The surface covered by the binder combined a short helical stretch with neighbouring strands and loops on the target, a Nudix hydrolase domain-containing protein from Caudoviricetes. The binder was a nanobody, numbered here sequentially rather than by an antibody scheme. Nothing was measured experimentally: all structures and binding effects were computed predictions.

Target sequence: MMINVSLSAKLPHEKKPRKQSGVIPYRKKKDGTIELLLIRTTHAGNWGLPKGGVEPGMTPLDSALKEAMEEAGVLGKPKDFVDIMRYVKGKTGREQHVEWFIMKVKTMLTEYDEALTRERKWFKSDKALRKLDKKLRPIVEQALDIIDSYGV

Starting nanobody: QVQLQESGGGLVQAGDSLRLSCTTSGSTFSISQMGWFRQAPGEEREFGASITRSGITYYADSVKGRFTISRDNAKNTVYLQMNSLKAEDTAVYYCAAQVLDEEDPGDNTIYWGQGTQVTVSS

A model of the two together, with the target as the first chain:
């Protein structure tokens, strides 16, 4: 299901959408509980997910895994693609397309690039939805439905 | 419970050098990375430099080549050597520490010092 954040405002010059990708990092506890790893900047206070621009010559998945390592210090097994989230960035007016992938976390690094600029924390799935930036809730709800299907 | 205390701020002339210190106390064995941020009036706090427990350093482009971060583990202290200071470097400088949760080391918390003022006059 495509998620449209907004109808685009008219732009003076239409630029190609900026392509981004990110991951929804999860773990499954022995009792079956699903937890999501959220991150936030130390100033903004909003909880979000690792994402960034897709570099030329890199697949969206590889770029998302790189962002997971750099922003959240996590490595893991890529799982399903979830959907494309579309929105218009308010400051630039440029359309953003974010491809989201599920990632099962295997390793938590203690030293990584953005360790001081981003906090990271595990949340149970229902609490994660409440703490998360509201724009991300639909994509994370879709991801959780997919994750629930893994453990039949 | 980590406490951070900055020192070494002050008023200097453009082109001068200044060395900031940040001493940590409390449960310091869980600190995985330390660094410096700065905030000018009306601006957001921005990253300056950081150093990991293993000694890897990171720098913002705006300070690269002028600032050097280092640490003395025996004294639980991190230093920021600031050379060739410019008026644009005027800010409150904050020390920060990433502390890993003892029970779930995947969780971390960022602790902040109270800040020290650096003023660079032209």
């Amino acid at each position: 299901m495509m998620i449209n954040v907004s109808l685009s405002a008219k732009l003076p010059h239409e630029k190609k959408p900026r392509k981004q990708s990110g991951v929804i990092p999860y773990r499954k506890k022995k009792d079956g509980t699903i937890e999501l790893l959220l991150i936030r900047t130390t100033h903004a206070g909003n909880w979000g997910l690792p994402k960034g621009g897709v570099e030329p010559g890199m697949t969206p998945l590889d770029s998302a895994l790189k962002e997971a390592m750099e922003e959240a210090g996590v490595l893991g097994k890529p799982k399903d693609f979830v959907d494309i989230m579309r929105y218009v960035k308010g400051k630039t007016g440029r359309e953003q397309h974010v491809e989201w992938f599920i990632m099962k976390v295997k390793t938590m690094l203690t030293e990584y690039d953005e360790a001081l600029t981003r906090e990271r924390k595990w949340f149970k799935s229902d609490k994660a939805l409440r703490k998360l930036d509201k724009k991300l809730r639909p994509i994370v709800e879709q991801a959780l439905d997919i994750i629930d299907s893994y453990g039949v | 419970q980590v406490q951070l205390q900055e020192s070494g701020g002050g008023l200097v002339q453009a082109g001068d050098s200044l060395r900031l210190s940040c001493t940590t106390s409390g449960s310091t064995f869980s600190i995985s990375q330390m660094g410096w941020f700065r905030q000018a009036p009306g601006e957001e706090r921005e990253f300056g430099a950081s150093i990991t427990r293993s000694g890897i350093t990171y720098y913002a482009d705006s300070v690269k080549g002028r600032f050097t971060i280092s640490r003395d583990n025996a004294k639980n202290t991190v230093y920021l050597q600031m050379n060739s200071l410019k008026a644009e470097d005027t800010a409150v400088y904050y020390c920060a520490a990433q502390v890993l949760d003892e029970e779930d080391p995947g969780d971390n918390t960022i602790y902040w010092g109270q800040g020290t003022q650096v003023t660079v006059s032209s």

Each mutant was compared with the parent sequence, meaning the best design up to that point.

The Y58S+P105V mutant's predicted engagement with the target faded. In the parent, CDR2 residue Tyr58 rested against target Asp113, while Pro105 in CDR3 only grazed target Arg120. The mutant could not be placed reliably, so its contacts were unknown.

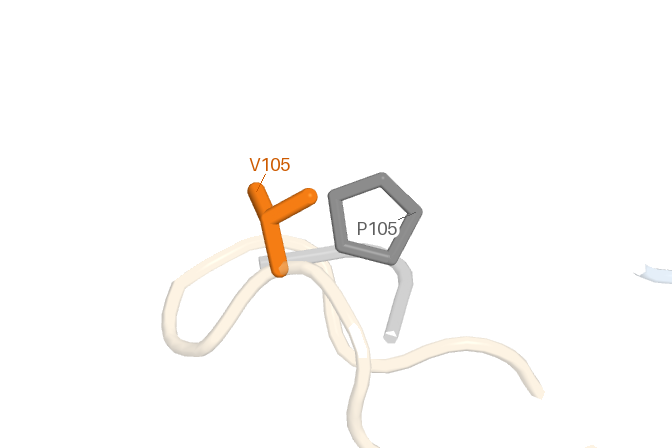
P105V overlaid on the parent's pose, with no target residue near enough to draw; close-ups show old side chains gray, new ones orange and target residues blue. Dashes in these pictures mark polar contacts in a single prediction; the discussion ignores those that don't recur across predictions.

Y58S alone looked like a worse binder than the parent sequence in the model. Its placement was also uncertain. Serine cannot supply the broad ring that lay against target Asp113, and losing that surface probably explained the setback.

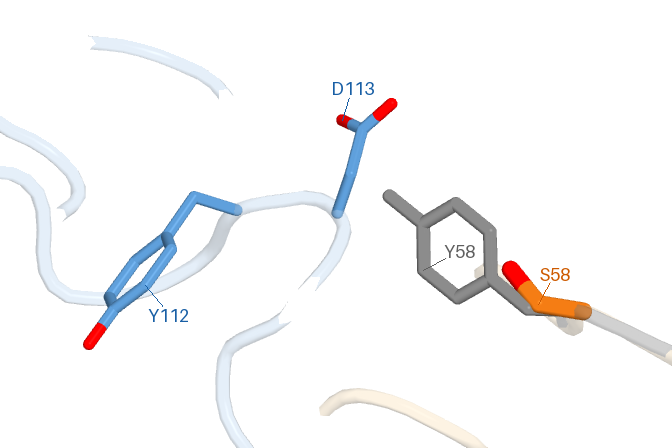
Y58S overlaid on the parent's pose, beside target Tyr112 and Asp113.

M34L+Q98G was predicted to bind less tightly than the parent. Met34 in CDR1 had only brushed target Leu116, but Gln98 in CDR3 had hydrogen-bonded to target Tyr112 and the Ala115 backbone. Glycine has no side chain to do this, a plausible cause, though the mutations were not separated and no dependable pose emerged.

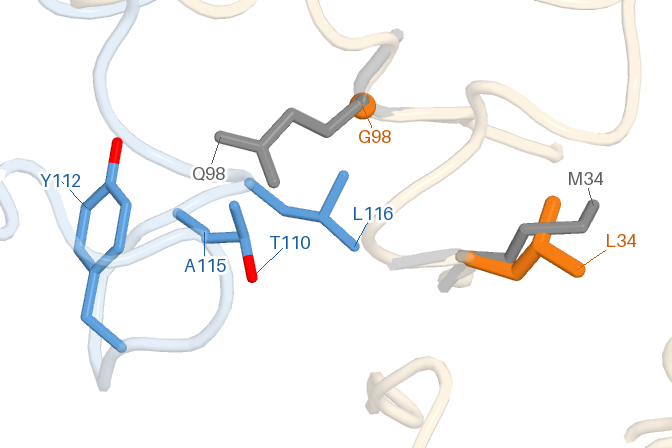
M34L+Q98G overlaid on the parent's pose, near target Thr110, Tyr112, Ala115 and Leu116.

The N108T mutant was expected to bind far more avidly than the parent. In CDR3, threonine gave up asparagine's hydrogen bond to target Tyr112, kept the bonds to the backbone of target Arg120, and added packing against that residue. Its branched side chain favors an extended backbone, which may suit pairing with this target strand. The gain came although binder Phe47 left target Thr117 and binder Asp104 approached the like-charged target Glu35. N108T was carried forward.

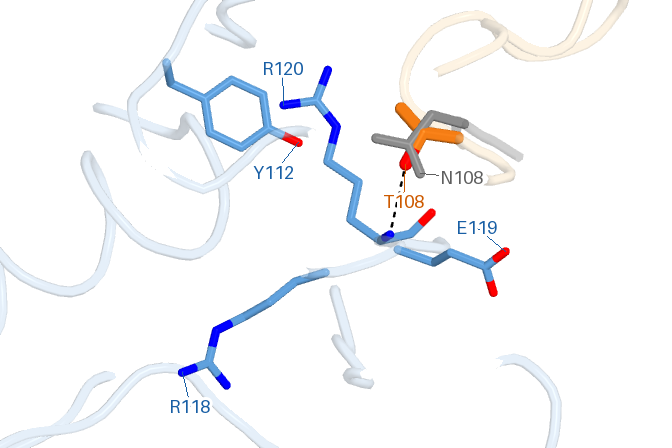
N108T with target Tyr112, Arg118, Glu119 and Arg120.

With G106D+D107E, predicted engagement fell sharply. In CDR3, Asp106 kept the backbone bond to target Arg120, formed a salt bridge with target Arg27 and touched target Met108. Glu107 still lay against target Lys121 but lost aspartate's salt bridge to it. The contacts did not explain so large a drop; perhaps the loop needed glycine's backbone freedom.

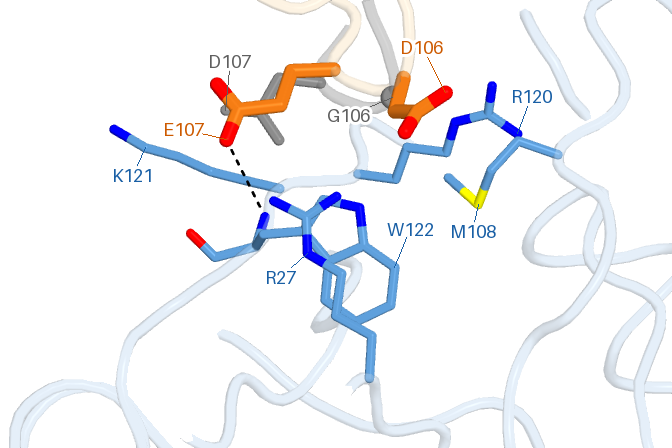
G106D+D107E with target Arg27, Met108, Arg120, Lys121 and Trp122.

T52I+I110L looked like a weaker binder in the prediction. Isoleucine lacked the hydroxyl with which Thr52, in CDR2, had bonded to target Glu111. Binder Ser54 also lost its bonds to Glu111, and binder Leu100 left target Thr110. Leu110 in CDR3 reached further, to target Thr117 and Arg118, but this apparently did not compensate.

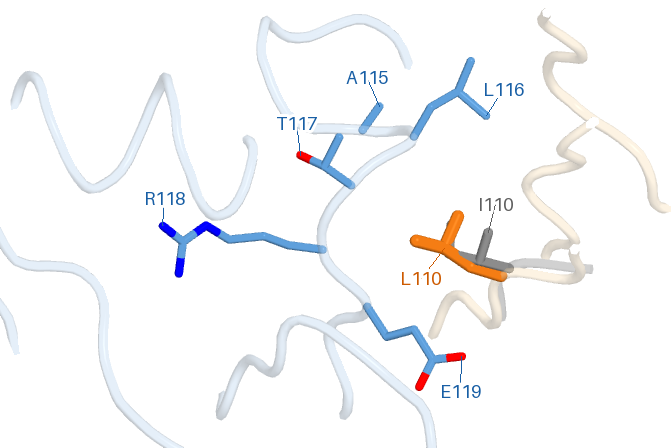
I110L beside target residues Ala115 through Glu119.

Q33V+A96M was modelled as binding far less tightly than the parent. Gln33 in CDR1 had leaned on target Leu116, which Ala96, at the base of CDR3, scarcely reached. Shortening one side chain and enlarging the other may have spoiled the fit, but no trustworthy pose was available to show how.

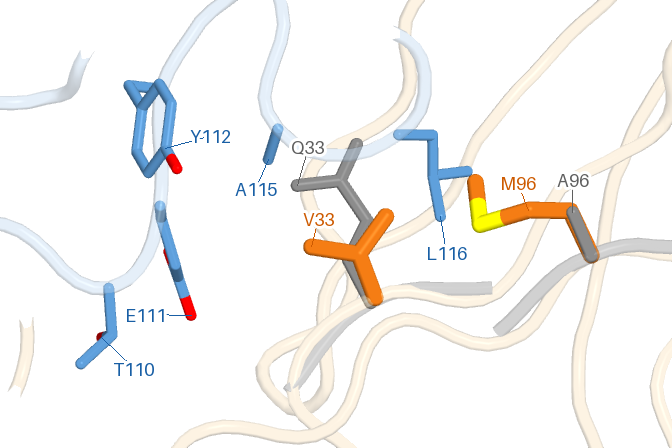
Q33V+A96M overlaid on the parent's pose, near target Tyr112, Ala115 and Leu116.

G35K+T52E was expected to bind much less avidly than the parent. Lysine put a long, charged chain where CDR1 glycine had just skimmed target Leu116, and glutamate replaced the threonine bonded to target Glu111. Crowding and charge repulsion were both plausible, although the mutant's position remained unresolved.

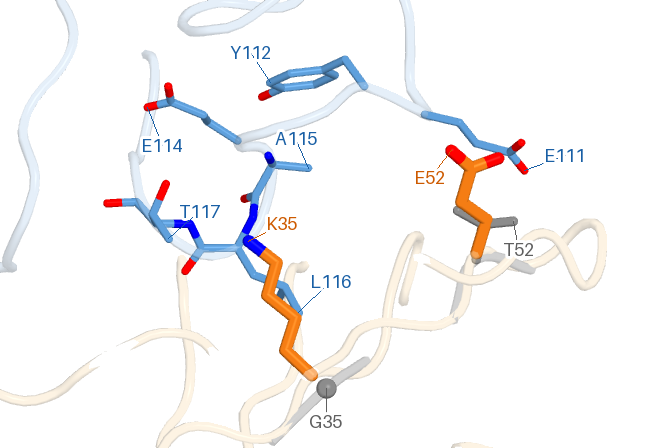
G35K+T52E overlaid on the parent's pose, near target Glu111, Leu116 and Thr117.

For D107N+I110V, predicted engagement intensified. Asn107 surrendered the salt bridge to target Lys121 but still lay against it and bonded to the backbone of target Trp122, suggesting that the charge was dispensable. The smaller Val110 preserved contact with target Leu116 and Glu119 and added target Thr42. Neither mutation could be credited alone, and both joined the parent sequence.

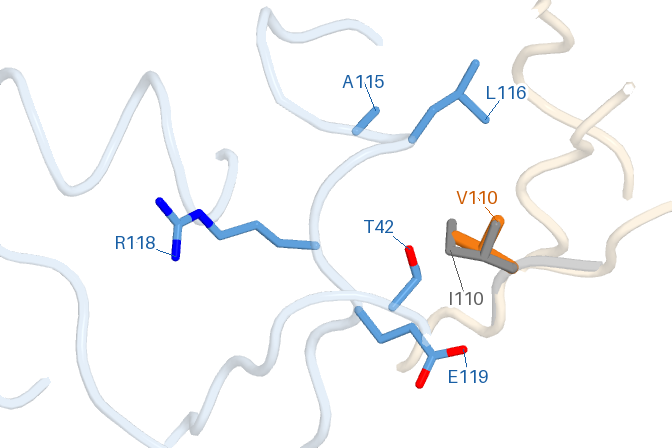
I110V with target Thr42, Ala115, Leu116, Arg118 and Glu119.

G106D+N107G looked, by computation, like a far worse binder. Asp106 again bridged to target Arg27, while Gly107 lost the contacts with target Lys121 and Trp122. That loss could have mattered, but Asp106 had now accompanied a steep decline beside different neighbours, which cast suspicion on it too.

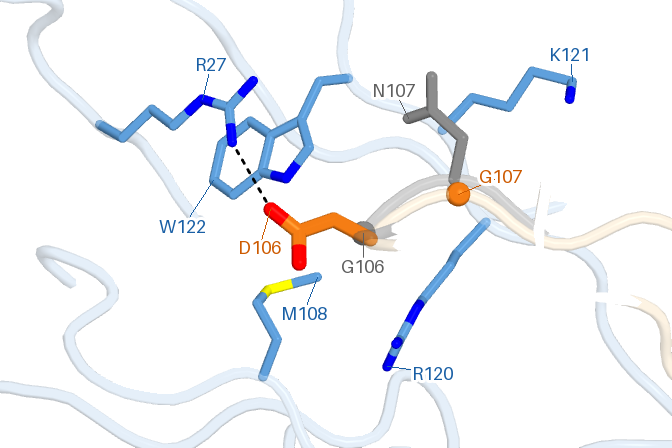
G106D+N107G with target Arg27, Met108, Arg120, Lys121 and Trp122.

Q98N+D104E was predicted to bind more tightly than the parent. The shorter Asn98 stayed against target Ala115 but dropped glutamine's hydrogen bonds. The longer Glu104, in CDR3, kept the salt bridge to target Arg27 and also reached target Trp122. Meanwhile, binder Ser32 bonded to the backbone of target Thr110, and binder Gln33 traded target Leu116 for the Tyr112 backbone. This resettling of CDR1 may have contributed, and both mutations were retained.

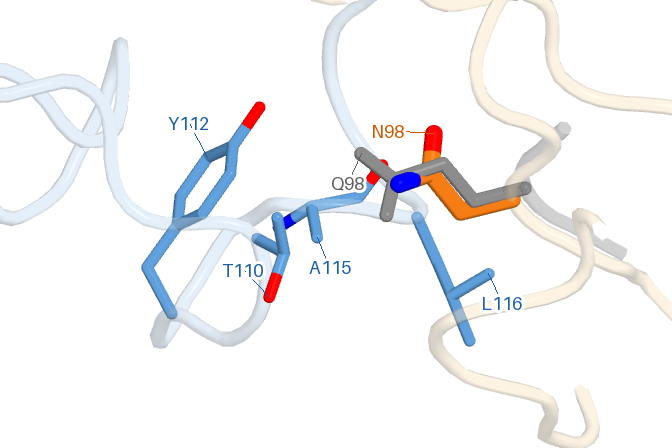
Q98N with target Thr110, Tyr112, Ala115 and Leu116.

Y58F+L100F was expected to bind less avidly than the parent. Without the hydroxyl, Phe58 touched target Asp113 but no longer Tyr112. In CDR3, Phe100 failed to maintain leucine's contact with target Thr110, and framework Trp112 lost target His43. Both replacements were hydrophobic, so shape seemed to matter more than greasiness.

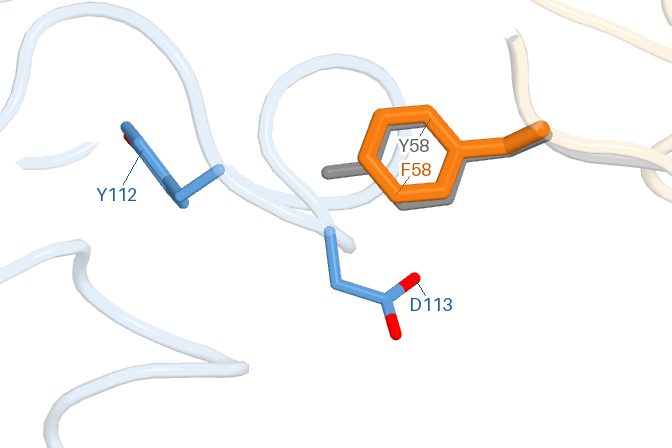
Y58F with target Tyr112 and Asp113.

Predicted engagement dropped steeply for L100T+E104S. Neither shorter side chain held a lasting contact, so the packing against target Thr110 and Trp122 disappeared along with the salt bridge to target Arg27. These CDR3 positions probably needed more reach, although their separate contributions were unknown.

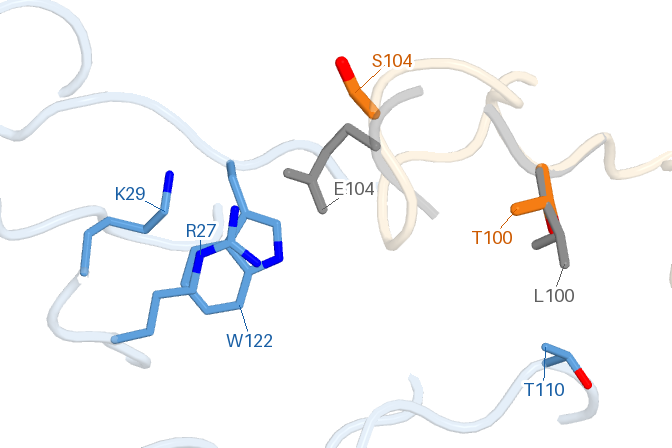
L100T+E104S with target Arg27, Lys29, Thr110 and Trp122.

Q33Y looked like a much poorer binder in the model. The ring lay against target Glu111, Ala115 and Leu116, but glutamine's bond to the target Tyr112 backbone was gone. So were the bonds from binder Ser32 to target Thr110 and from binder Thr52 to Glu111. Added bulk seemed to have disrupted a more valuable polar network.

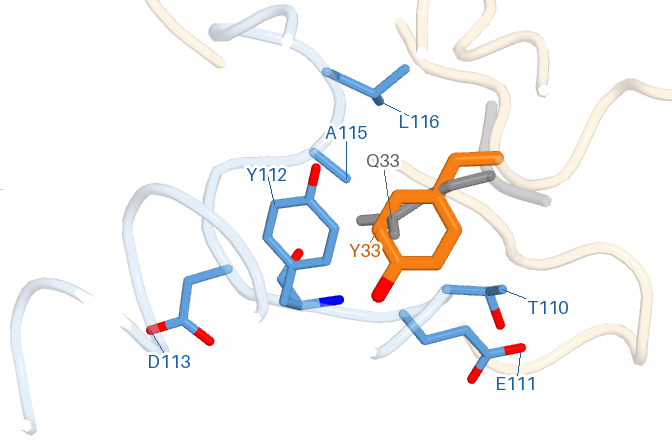
Q33Y beside target Thr110 through Asp113, Ala115 and Leu116.

A96M+G106W was computed to bind far less tightly than the parent. Met96 made only glancing contact with target Thr42 and Leu116. Trp106 met target Met108 and kept the backbone bond to target Arg120, but binder Glu104 lost target Trp122 and binder Trp112 lost Thr42. Either enlarged side chain may have displaced its neighbours.

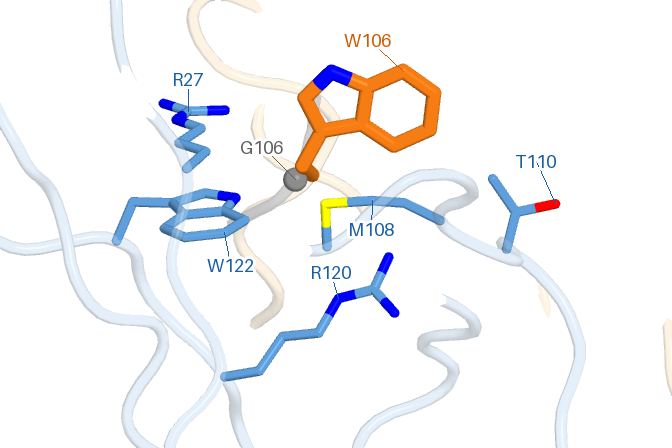
G106W with target Arg27, Met108, Thr110, Arg120 and Trp122.

T108Q+T109R was expected to bind less avidly than the parent. Gln108 added hydrogen bonds to target Tyr112 and the Ala115 and Arg118 backbones, while Arg109, also in CDR3, pressed against target Glu119, which threonine had only grazed. These richer contacts did not explain the decline. Like the original asparagine, however, glutamine lacks threonine's branching next to the backbone.

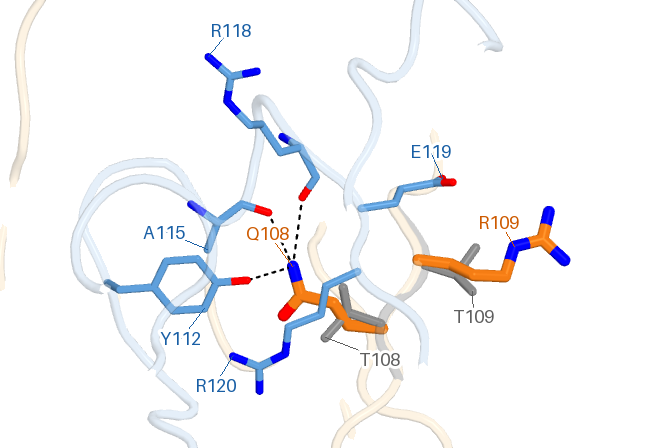
T108Q+T109R with target Tyr112, Ala115, Arg118, Glu119 and Arg120.

The best design overall carried Q98N+D104E+D107N+N108T+I110V. It was predicted to bind far better than the starting nanobody, with a confidently modelled interface.

Final sequence: QVQLQESGGGLVQAGDSLRLSCTTSGSTFSISQMGWFRQAPGEEREFGASITRSGITYYADSVKGRFTISRDNAKNTVYLQMNSLKAEDTAVYYCAANVLDEEEPGNTTVYWGQGTQVTVSS

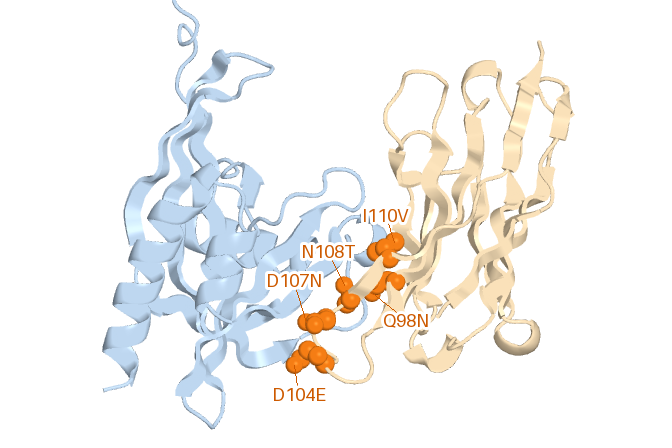
The final complex, with the target pale blue, the binder pale orange and side chains differing from the start as orange spheres.

The predictions favored a CDR3 that followed the target strand from Glu119 to Trp122, holding it through backbone hydrogen bonds and modest side chains: Gly106, Asn107, Thr108 and Val110. Threonine at 108 was the only gain isolated by a single mutation. Support for an acid long enough to reach target Arg27 and Trp122 (binder Glu104), a short amide against target Ala115 (binder Asn98) and an aliphatic chain against target Thr110 (binder Leu100) came from paired mutations.

Along the target loop from Thr110 to Asp113, the models preferred hydrogen-bonding groups at binder Ser32, Gln33, Thr52 and Ser54, with a tyrosine ring at 58. Framework Phe37, Arg45 and Trp112 completed the interface around target Leu116, Thr42 and His43. The predictions argued against a bulky ring at binder position 33, serine at 58 and, less directly, enlarging Gly35, Ala96 or Gly106 or losing the hydroxyl at 52. Extra contacts, even salt bridges, did not in themselves improve predicted binding.